Biochemist: This site is crowded with carboxylates, interspersed with aromatic rings, and a binder has to compete with water for them. The target is an SMI1/KNR4 family (SUKH-1) protein from Lentzea, or possibly one domain of it.

Target sequence: MTVEDTWTRLEERLRTDAPRLHASPLPPAGPGITGLPPDLAAWWRVFGGVDRGALGDESPLLPRYWHPLDVRVAVNRRTSDRIPLAVDCHEDDQLLFADLRTGHVFSDEMTEWPSVGAMLDQVLRLCEHGRDRDREHRLLRYDDGHIGWD

Starting minibinder: MSEKILRKAESMFRKYLYLARNNIDPEEMKEKIIEAYEANIKALPPEAKEELKKQEEKALKKLKKIMKKKR

Structure prediction before any mutation:
């Protein structure tokens, strides 16, 4: 399944599971971003990040605490070996990166996923099943339409 | 309103417990958890503060278990 297909299915699930997050997308940045891992490039063709002004510190799309960045901001902060793709919903200076050579998704503290594709697949499975294989990530749905991760 | 503050504090605890399980400096994570609670609970009534204190103690006990088991 392609990253675009995964995102399409995930976006459909978010309409029900995370309505506040689903209502807060930013427009895709458009074509012309080069040098990205293929699955990140595929995702950013259809997704431009989330509106943090609307979400505050709630409803991080990526477990457990990551808000996707505005893709235009992310591109401006690219270095030769990595590009940020998300920010910690609690700590504005904590970033999630994609390694431009390997496609690994990592923070300063640890590797979080082997790729953007694996990351999105896990989020989709958490929405579909309520938990993943290791039971370390669980989707929490709140009465006000926000979500969190356990 | 206190529900949102408690929810934010719980999210911070879950983050730092997760990081501690991955052998990231547990004492630094404990300090960040405490700072997050203090920042989020300043306006809470005394009974809500007592409930958060119980949750903090439970989370710290769990964190100590994680540190002991890991290595």
């Amino acid at each position: 399944m392609t990253v675009e297909d995964t995102w399409t299915r995930l976006e459909e699930r978010l309409r029900t599971d995370a309505p506040r997050l689903h209502a807060s997308p930013l427009p895709p940045a458009g074509p012309g971003i080069t040098g990205l891992p293929p699955d990140l490039a595929a995702w950013w063709r259809v997704f431009g990040g989330v509106d943090r002004g609307a979400l505050g510190d709630e409803s991080p799309l990526l477990p457990r605490y990551w808000h996707p960045l505005d893709v235009r901001v992310a591109v401006n902060r690219r270095t030769s070996d990595r590009i940020p793709l998300a920010v910690d919903c609690h700590e504005d200076d904590q970033l999630l990166f994609a390694d431009l050579r390997t496609g690994h998704v990592f923070s300063d503290e640890m590797t979080e996923w082997p790729s953007v594709g694996a990351m999105l697949d896990q989020v989709l499975r958490l929405c579909e099943h309520g938990r993943d294989r290791d039971r370390e990530h669980r989707l929490l749905r709140y009465d006000d339409g926000h979500i969190g991760w356990d | 309103m206190s529900e949102k503050i408690l929810r934010k504090a719980e999210s911070m605890f879950r983050k730092y417990l997760y990081l501690a399980r991955n052998n990231i400096d547990p004492e630094e994570m404990k300090e960040k958890i405490i700072e997050a609670y203090e920042a989020n609970i300043k306006a809470l009534p005394p009974e809500a503060k007592e409930e958060l204190k119980k949750q903090e103690e439970k989370a710290l006990k769990k964190l100590k278990k994680i540190m002991k088991k890991k290595r």

How do they meet?

Structural biologist: The structures and binding outcomes here all come from computation rather than measurement. The binder has three helices and lays the first across the target's strands and loops. Each step makes one or more swaps in the template, meaning the best binder so far.

Biochemist: What happens with glutamate in place of Arg7 and glutamine in place of Lys8?

Structural biologist: The pair is predicted to be deleterious. Both positions lie in the first helix, where Arg7 forms salt bridges with the target's Glu58 and Asp144 and rests on Tyr142, while Lys8 pairs with the target's Asp57. The variant has no reliable placement. Trading positive charge for negative beside these acids is a plausible cause, though the swaps can't be separated.

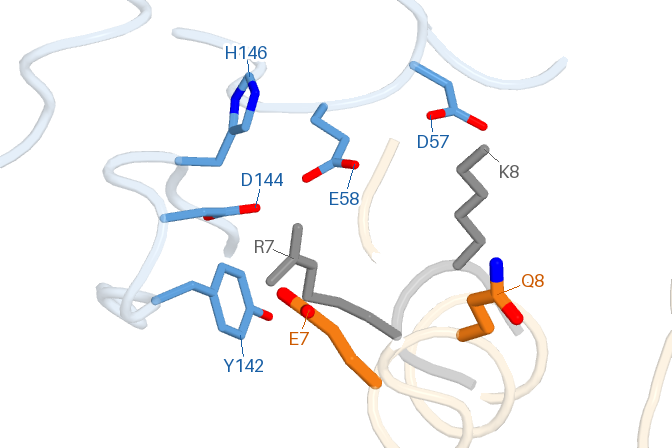
Glu7 and Gln8 overlaid on the template's pose near the target's Asp57, Glu58 and Asp144, with old side chains gray, new ones orange and target residues blue. Dashes in these pictures mark polar contacts in a single prediction; a bond that most other predictions lack is treated as absent in the text.

Biochemist: And valine in place of Ile24?

Structural biologist: That is predicted to be strongly beneficial, and it becomes the template. The residue sits in the loop after the first helix and touches the target's Glu109 before and after. Valine is just one carbon smaller, and the contacts don't explain so large a gain.

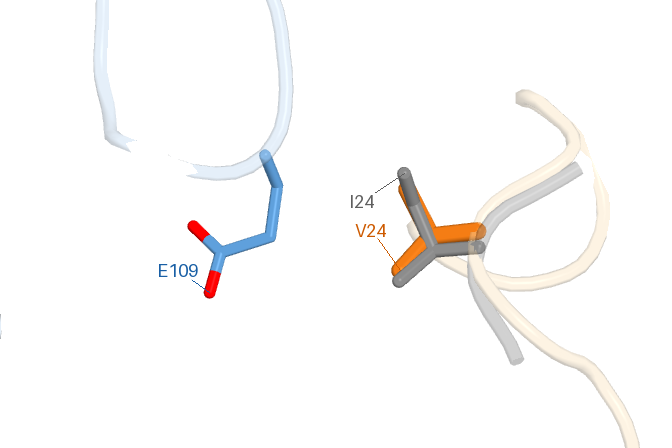
Valine in place of Ile24, beside the target's Glu109.

Biochemist: Tyrosine in place of Arg14?

Structural biologist: The swap is predicted to be severely deleterious. From the first helix, Arg14 makes a salt bridge with the target's Asp150 and a hydrogen bond to the backbone of Trp149. With tyrosine, the binding mode becomes uncertain. A rigid, neutral ring probably cannot stand in for arginine's charged, hydrogen-bonding tip.

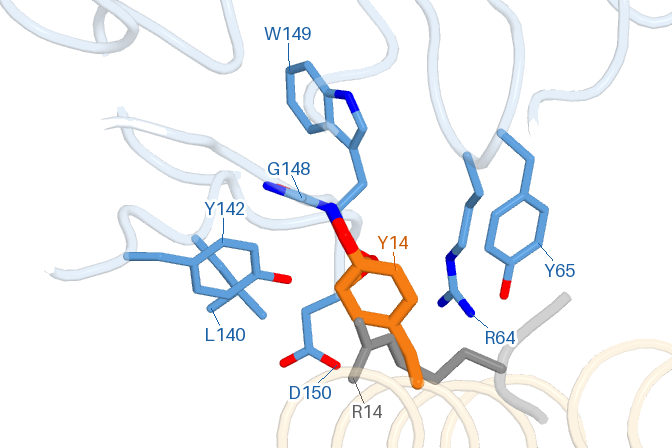
Tyrosine in place of Arg14, near the target's Arg64, Trp149 and Asp150.

Biochemist: What about histidine in place of Ser11, with alanine in place of Arg14?

Structural biologist: Together they are predicted to be deleterious. Ser11, a helical turn before Arg14, hydrogen-bonds to the target's His90, whereas histidine lies against the target's Gly148. Ala14 makes a backbone hydrogen bond to the target's Arg64 but loses the links to Trp149 and Asp150. The binder still docks, and either loss could be responsible.

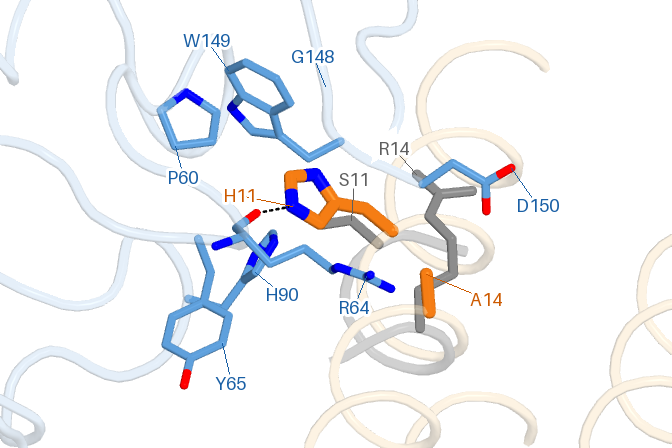
Histidine in place of Ser11 and alanine in place of Arg14, with the target's Arg64, His90, Gly148 and Asp150.

Biochemist: Methionine in place of Arg14, and leucine in place of Asn22?

Structural biologist: This step is predicted to be strongly deleterious. Asn22, at the end of the first helix, rests against the target's Met110, and no dependable complex emerges after the swaps. Methionine is long and flexible but offers the target's Asp150 no charge, which may matter. Leucine's share is unknown.

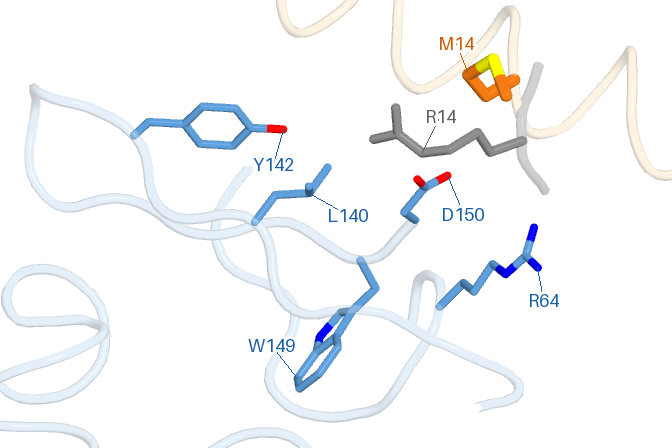
Methionine in place of Arg14, near the target's Tyr142, Trp149 and Asp150.

Biochemist: Suppose we have arginine in place of Lys8 and glutamate in place of Arg14.

Structural biologist: The combination is predicted to be highly deleterious, and its placement is unresolved. Arg8 preserves the charge facing the target's Asp57, but Glu14 would put an acid beside the target's Asp150. Repulsion is a reasonable suspicion, although neither swap is isolated here.

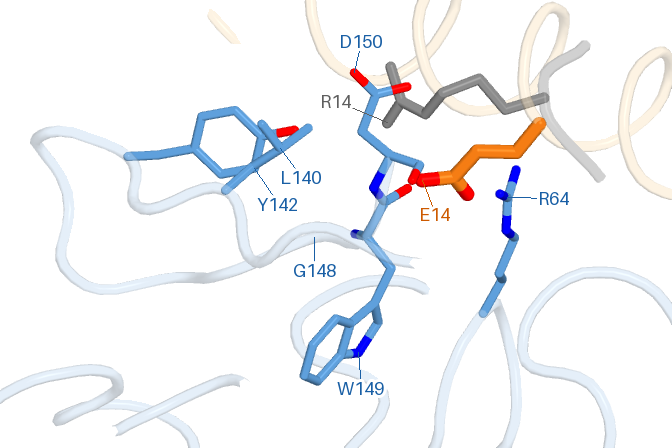
Glutamate in place of Arg14, overlaid on the template's pose near the target's Arg64 and Asp150.

Biochemist: How about phenylalanine in place of both Lys8 and Tyr18?

Structural biologist: Those swaps are predicted to be strongly deleterious. In this template, Tyr18 reaches from the first helix to lie against the target's Arg64, Met110, Glu136 and His137, hydrogen-bonding to Glu136. Phenylalanine lacks the hydroxyl for that bond, and at position 8 it cannot pair with the target's Asp57. Without a trustworthy pose, the blame stays undivided.

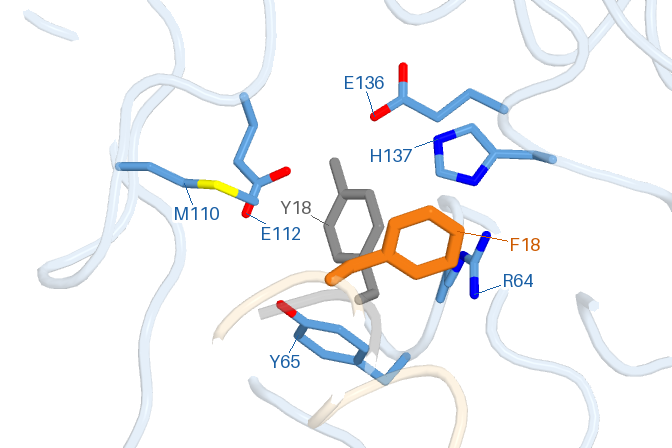
Phenylalanine in place of Tyr18, overlaid on the template's pose among the target's Arg64, Met110, Glu136 and His137.

Biochemist: Arginine in place of Lys15?

Structural biologist: Although it conserves charge, it is predicted to be severely deleterious. Lys15, in the first helix, lies on the target's Tyr65 and forms salt bridges with Asp88 and Glu91. Arginine keeps these and also presses against Asp88, but the binder's Arg14 loses its hydrogen bond to the target's Trp149 backbone. Perhaps the broader guanidinium shifts the fit, though the contacts only partly explain the drop.

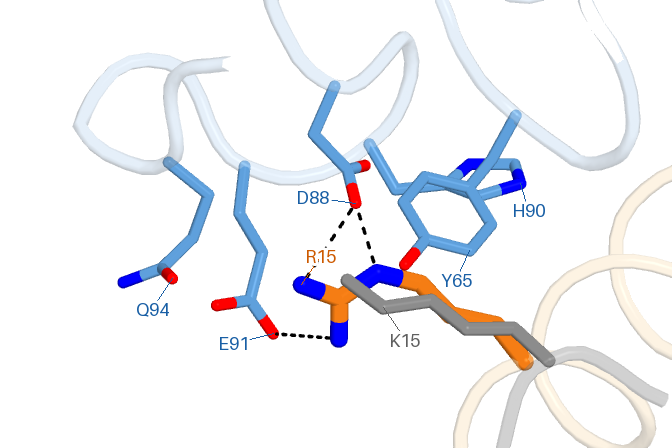
Arginine in place of Lys15, with the target's Tyr65, Asp88 and Glu91.

Biochemist: What does methionine in place of Arg7 do?

Structural biologist: It is predicted to be strongly deleterious by itself. Methionine could in principle cover the target's Tyr142, but it cannot make arginine's salt bridges to Glu58 and Asp144, and the binder finds no convincing position. I infer that a nonpolar chain isn't enough here.

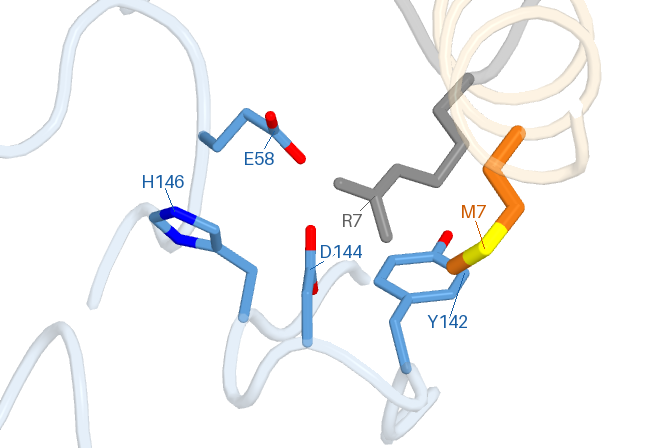
Methionine in place of Arg7, overlaid on the template's pose near the target's Glu58, Tyr142 and Asp144.

Biochemist: And methionine in place of Arg7 together with histidine in place of Tyr18?

Structural biologist: Again the step is predicted to be very deleterious, with the docking uncertain. Histidine is shorter than tyrosine and might not reach the target's Glu136. But Met7 already does great harm alone, so this says little about position 18.

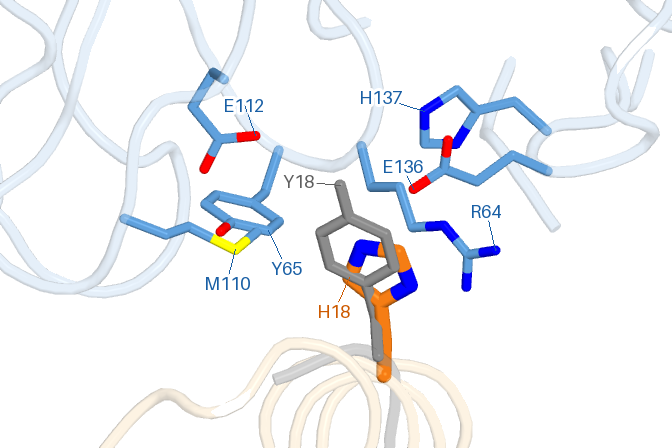
Histidine in place of Tyr18, overlaid on the template's pose near the target's Met110, Glu136 and His137.

Biochemist: Lysine in place of Arg7, plus leucine in place of Lys15?

Structural biologist: These are predicted to be heavily deleterious, leaving no credible arrangement. Lys7 stays positive but may not span the target's Glu58 and Asp144 as arginine does. Leu15 removes the charge facing the target's Asp88 and Glu91. Either could account for the result.

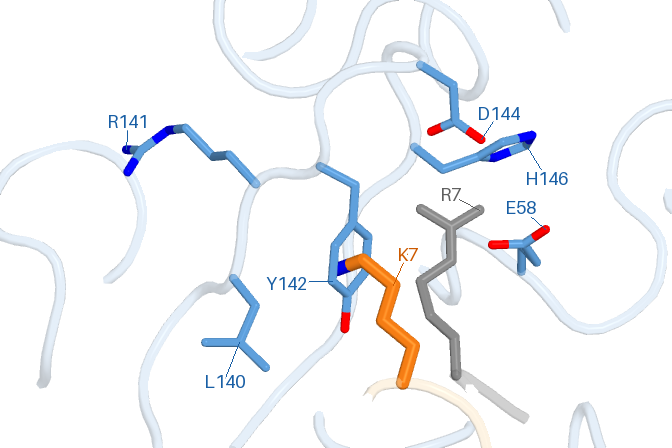
Lysine in place of Arg7, overlaid on the template's pose near the target's Glu58, Tyr142 and Asp144.

Biochemist: What about threonine in place of Ile5 and lysine in place of Leu19?

Structural biologist: This pair is predicted to be beneficial, and both enter the template alongside Val24. Both are in the first helix, but position 5 has no lasting contact with the target either way. Leu19 simply leans on the target's Glu109. Lysine adds a salt bridge to it and lies along Tyr65 and Met110 too. A hydrocarbon stem with a charged tip seems well suited to that mixed patch, but a contribution from Thr5 can't be excluded.

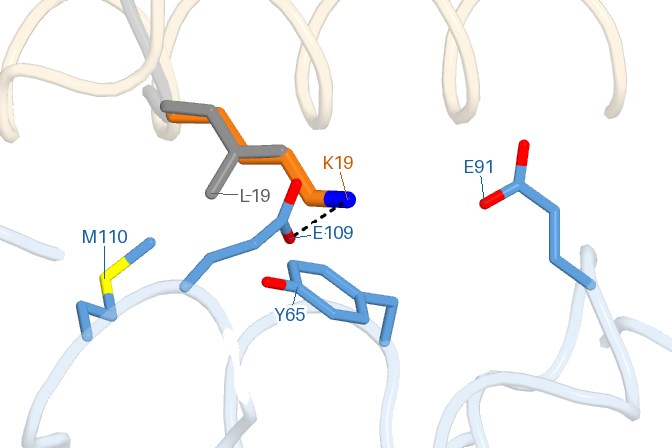
Lysine in place of Leu19, with the target's Tyr65, Glu109 and Met110.

Biochemist: Lysine in place of Glu3?

Structural biologist: The charge reversal is predicted to be neutral, so the template stands. Glu3, at the start of the first helix, has no stable partner on the target, while lysine reaches its Asp143. That salt bridge is peripheral and may gain little over contact with water.

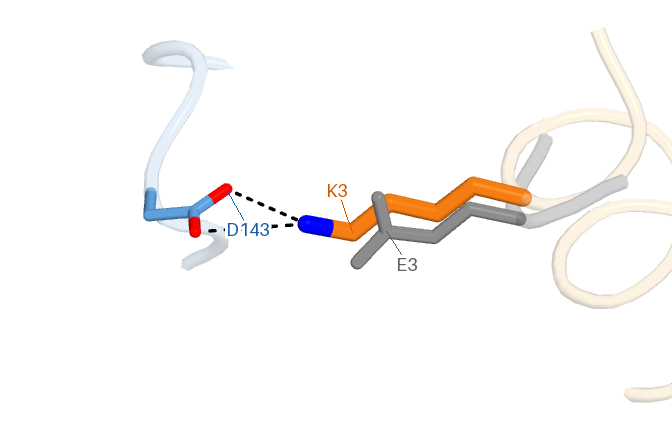
Lysine in place of Glu3, beside the target's Asp143.

Biochemist: Arginine in place of Glu28?

Structural biologist: This is also predicted to be neutral and isn't kept. Neither residue engages the target from this spot in the second helix. The binder's Lys19 slips off the target's Met110 at no evident cost.

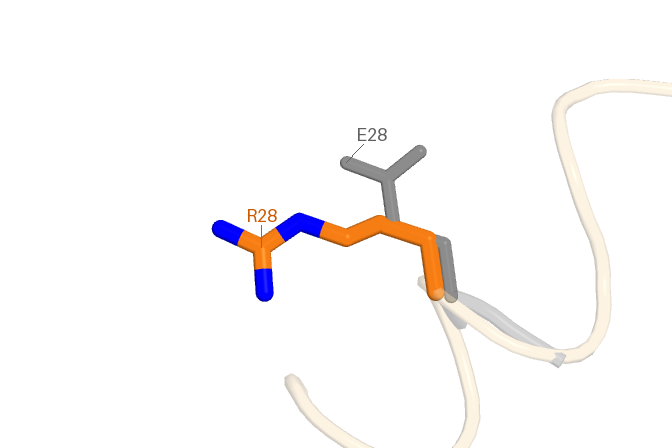
Arginine in place of Glu28, with no target residue close enough to draw.

Biochemist: And histidine in place of Tyr16?

Structural biologist: That swap is predicted to be strongly deleterious. Tyr16 extends from the first helix to hydrogen-bond with the target's Glu91, and with histidine the complex is poorly defined. The shorter ring probably cannot deliver a donor to the same spot.

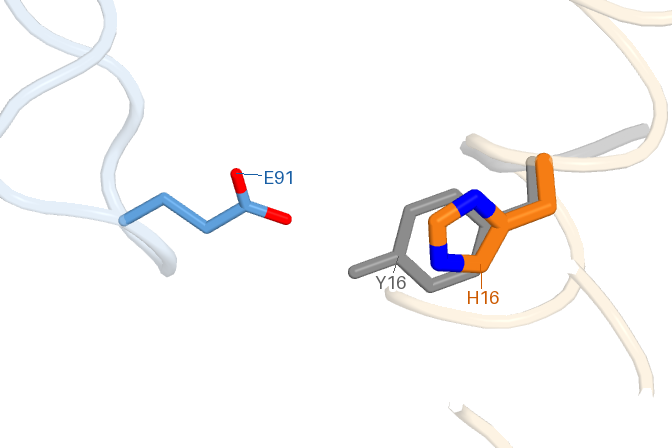
Histidine in place of Tyr16, near the target's Glu91.

Biochemist: Glutamate in place of Lys68?

Structural biologist: It is predicted to be neutral, and the template is unchanged. The position lies in the third helix, out of touch with the target in both versions, which presumably explains why an acid is tolerated.

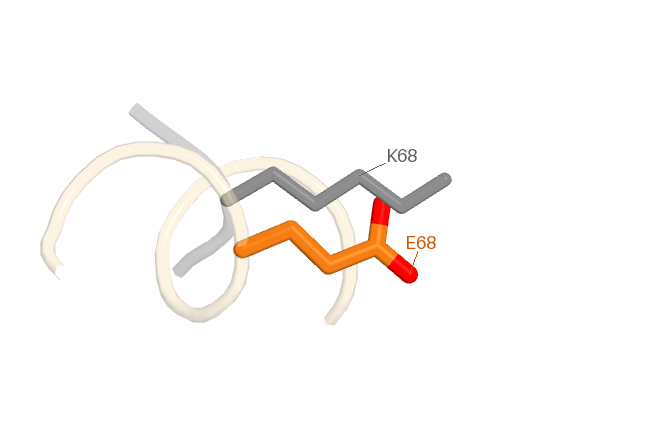
Glutamate in place of Lys68, with no target residue close enough to draw.

Biochemist: How does serine in place of Lys8 fare?

Structural biologist: The effect is predicted to be neutral, so lysine stays. Its salt bridge and packing with the target's Asp57 give way to a hydrogen bond from serine to the same residue. A positive charge here appears dispensable, at least with that replacement.

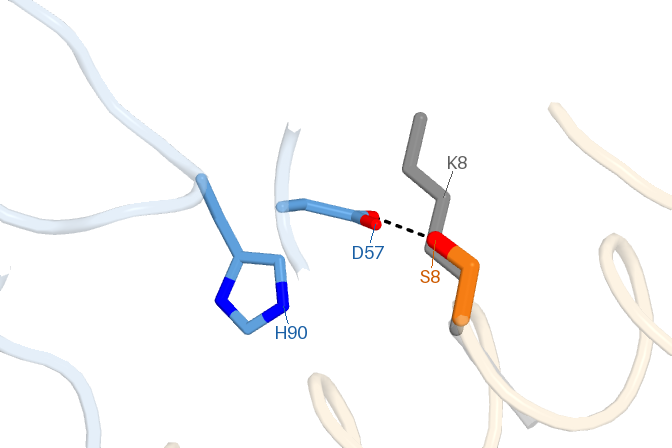
Serine in place of Lys8, with the target's Asp57 and His90.

Biochemist: And lysine in place of Glu3 combined with serine in place of Lys8?

Structural biologist: Like each swap alone, the combination is predicted to be neutral and isn't adopted. Ser8 again hydrogen-bonds to the target's Asp57, while Lys3 only grazes Asp143, suggesting that its salt bridge is a loose one.

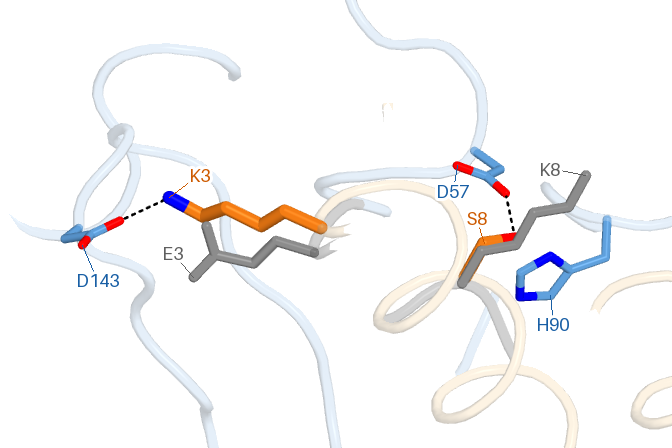
Lysine in place of Glu3 and serine in place of Lys8, with the target's Asp57, His90 and Asp143.

Biochemist: Which design comes out best overall?

Structural biologist: The one carrying Thr5, Lys19 and Val24. It has a confidently modelled interface and is predicted to bind far better than the start.

Final minibinder: MSEKTLRKAESMFRKYLYKARNNVDPEEMKEKIIEAYEANIKALPPEAKEELKKQEEKALKKLKKIMKKKR

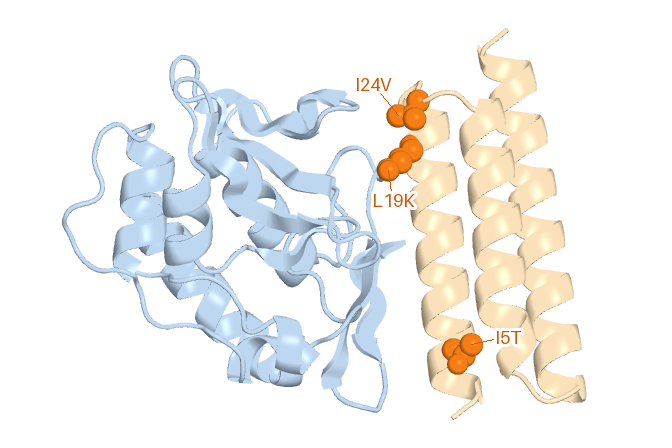
The whole final complex, with the target pale blue, the binder pale orange and side chains that differ from the start as orange spheres.

Biochemist: So what does this target want from a binder?

Structural biologist: The predictions favor a helix that presents particular basic and hydrogen-bonding side chains to the target's acids. They favor arginine at binder position 7 for Glu58 and Asp144, arginine at 14 for Asp150, lysine at 15 for Asp88 and Glu91, and tyrosine at 16 for Glu91. Ser11 and Tyr18 look worth keeping, although they change only alongside other swaps. In the final model, Ser11 bonds to the target's His90, and Tyr18 to its Glu112.

Around the target's Glu109, the predictions favor valine at 24 and lysine at 19, the latter seen only with Thr5. Position 8 accepts lysine or serine, and reversing the charge at 3, 28 or 68 makes little difference. What they disfavor is removing the positive charge at 7 or 14, shortening Tyr16 to histidine, or treating arginine as interchangeable with lysine at 15.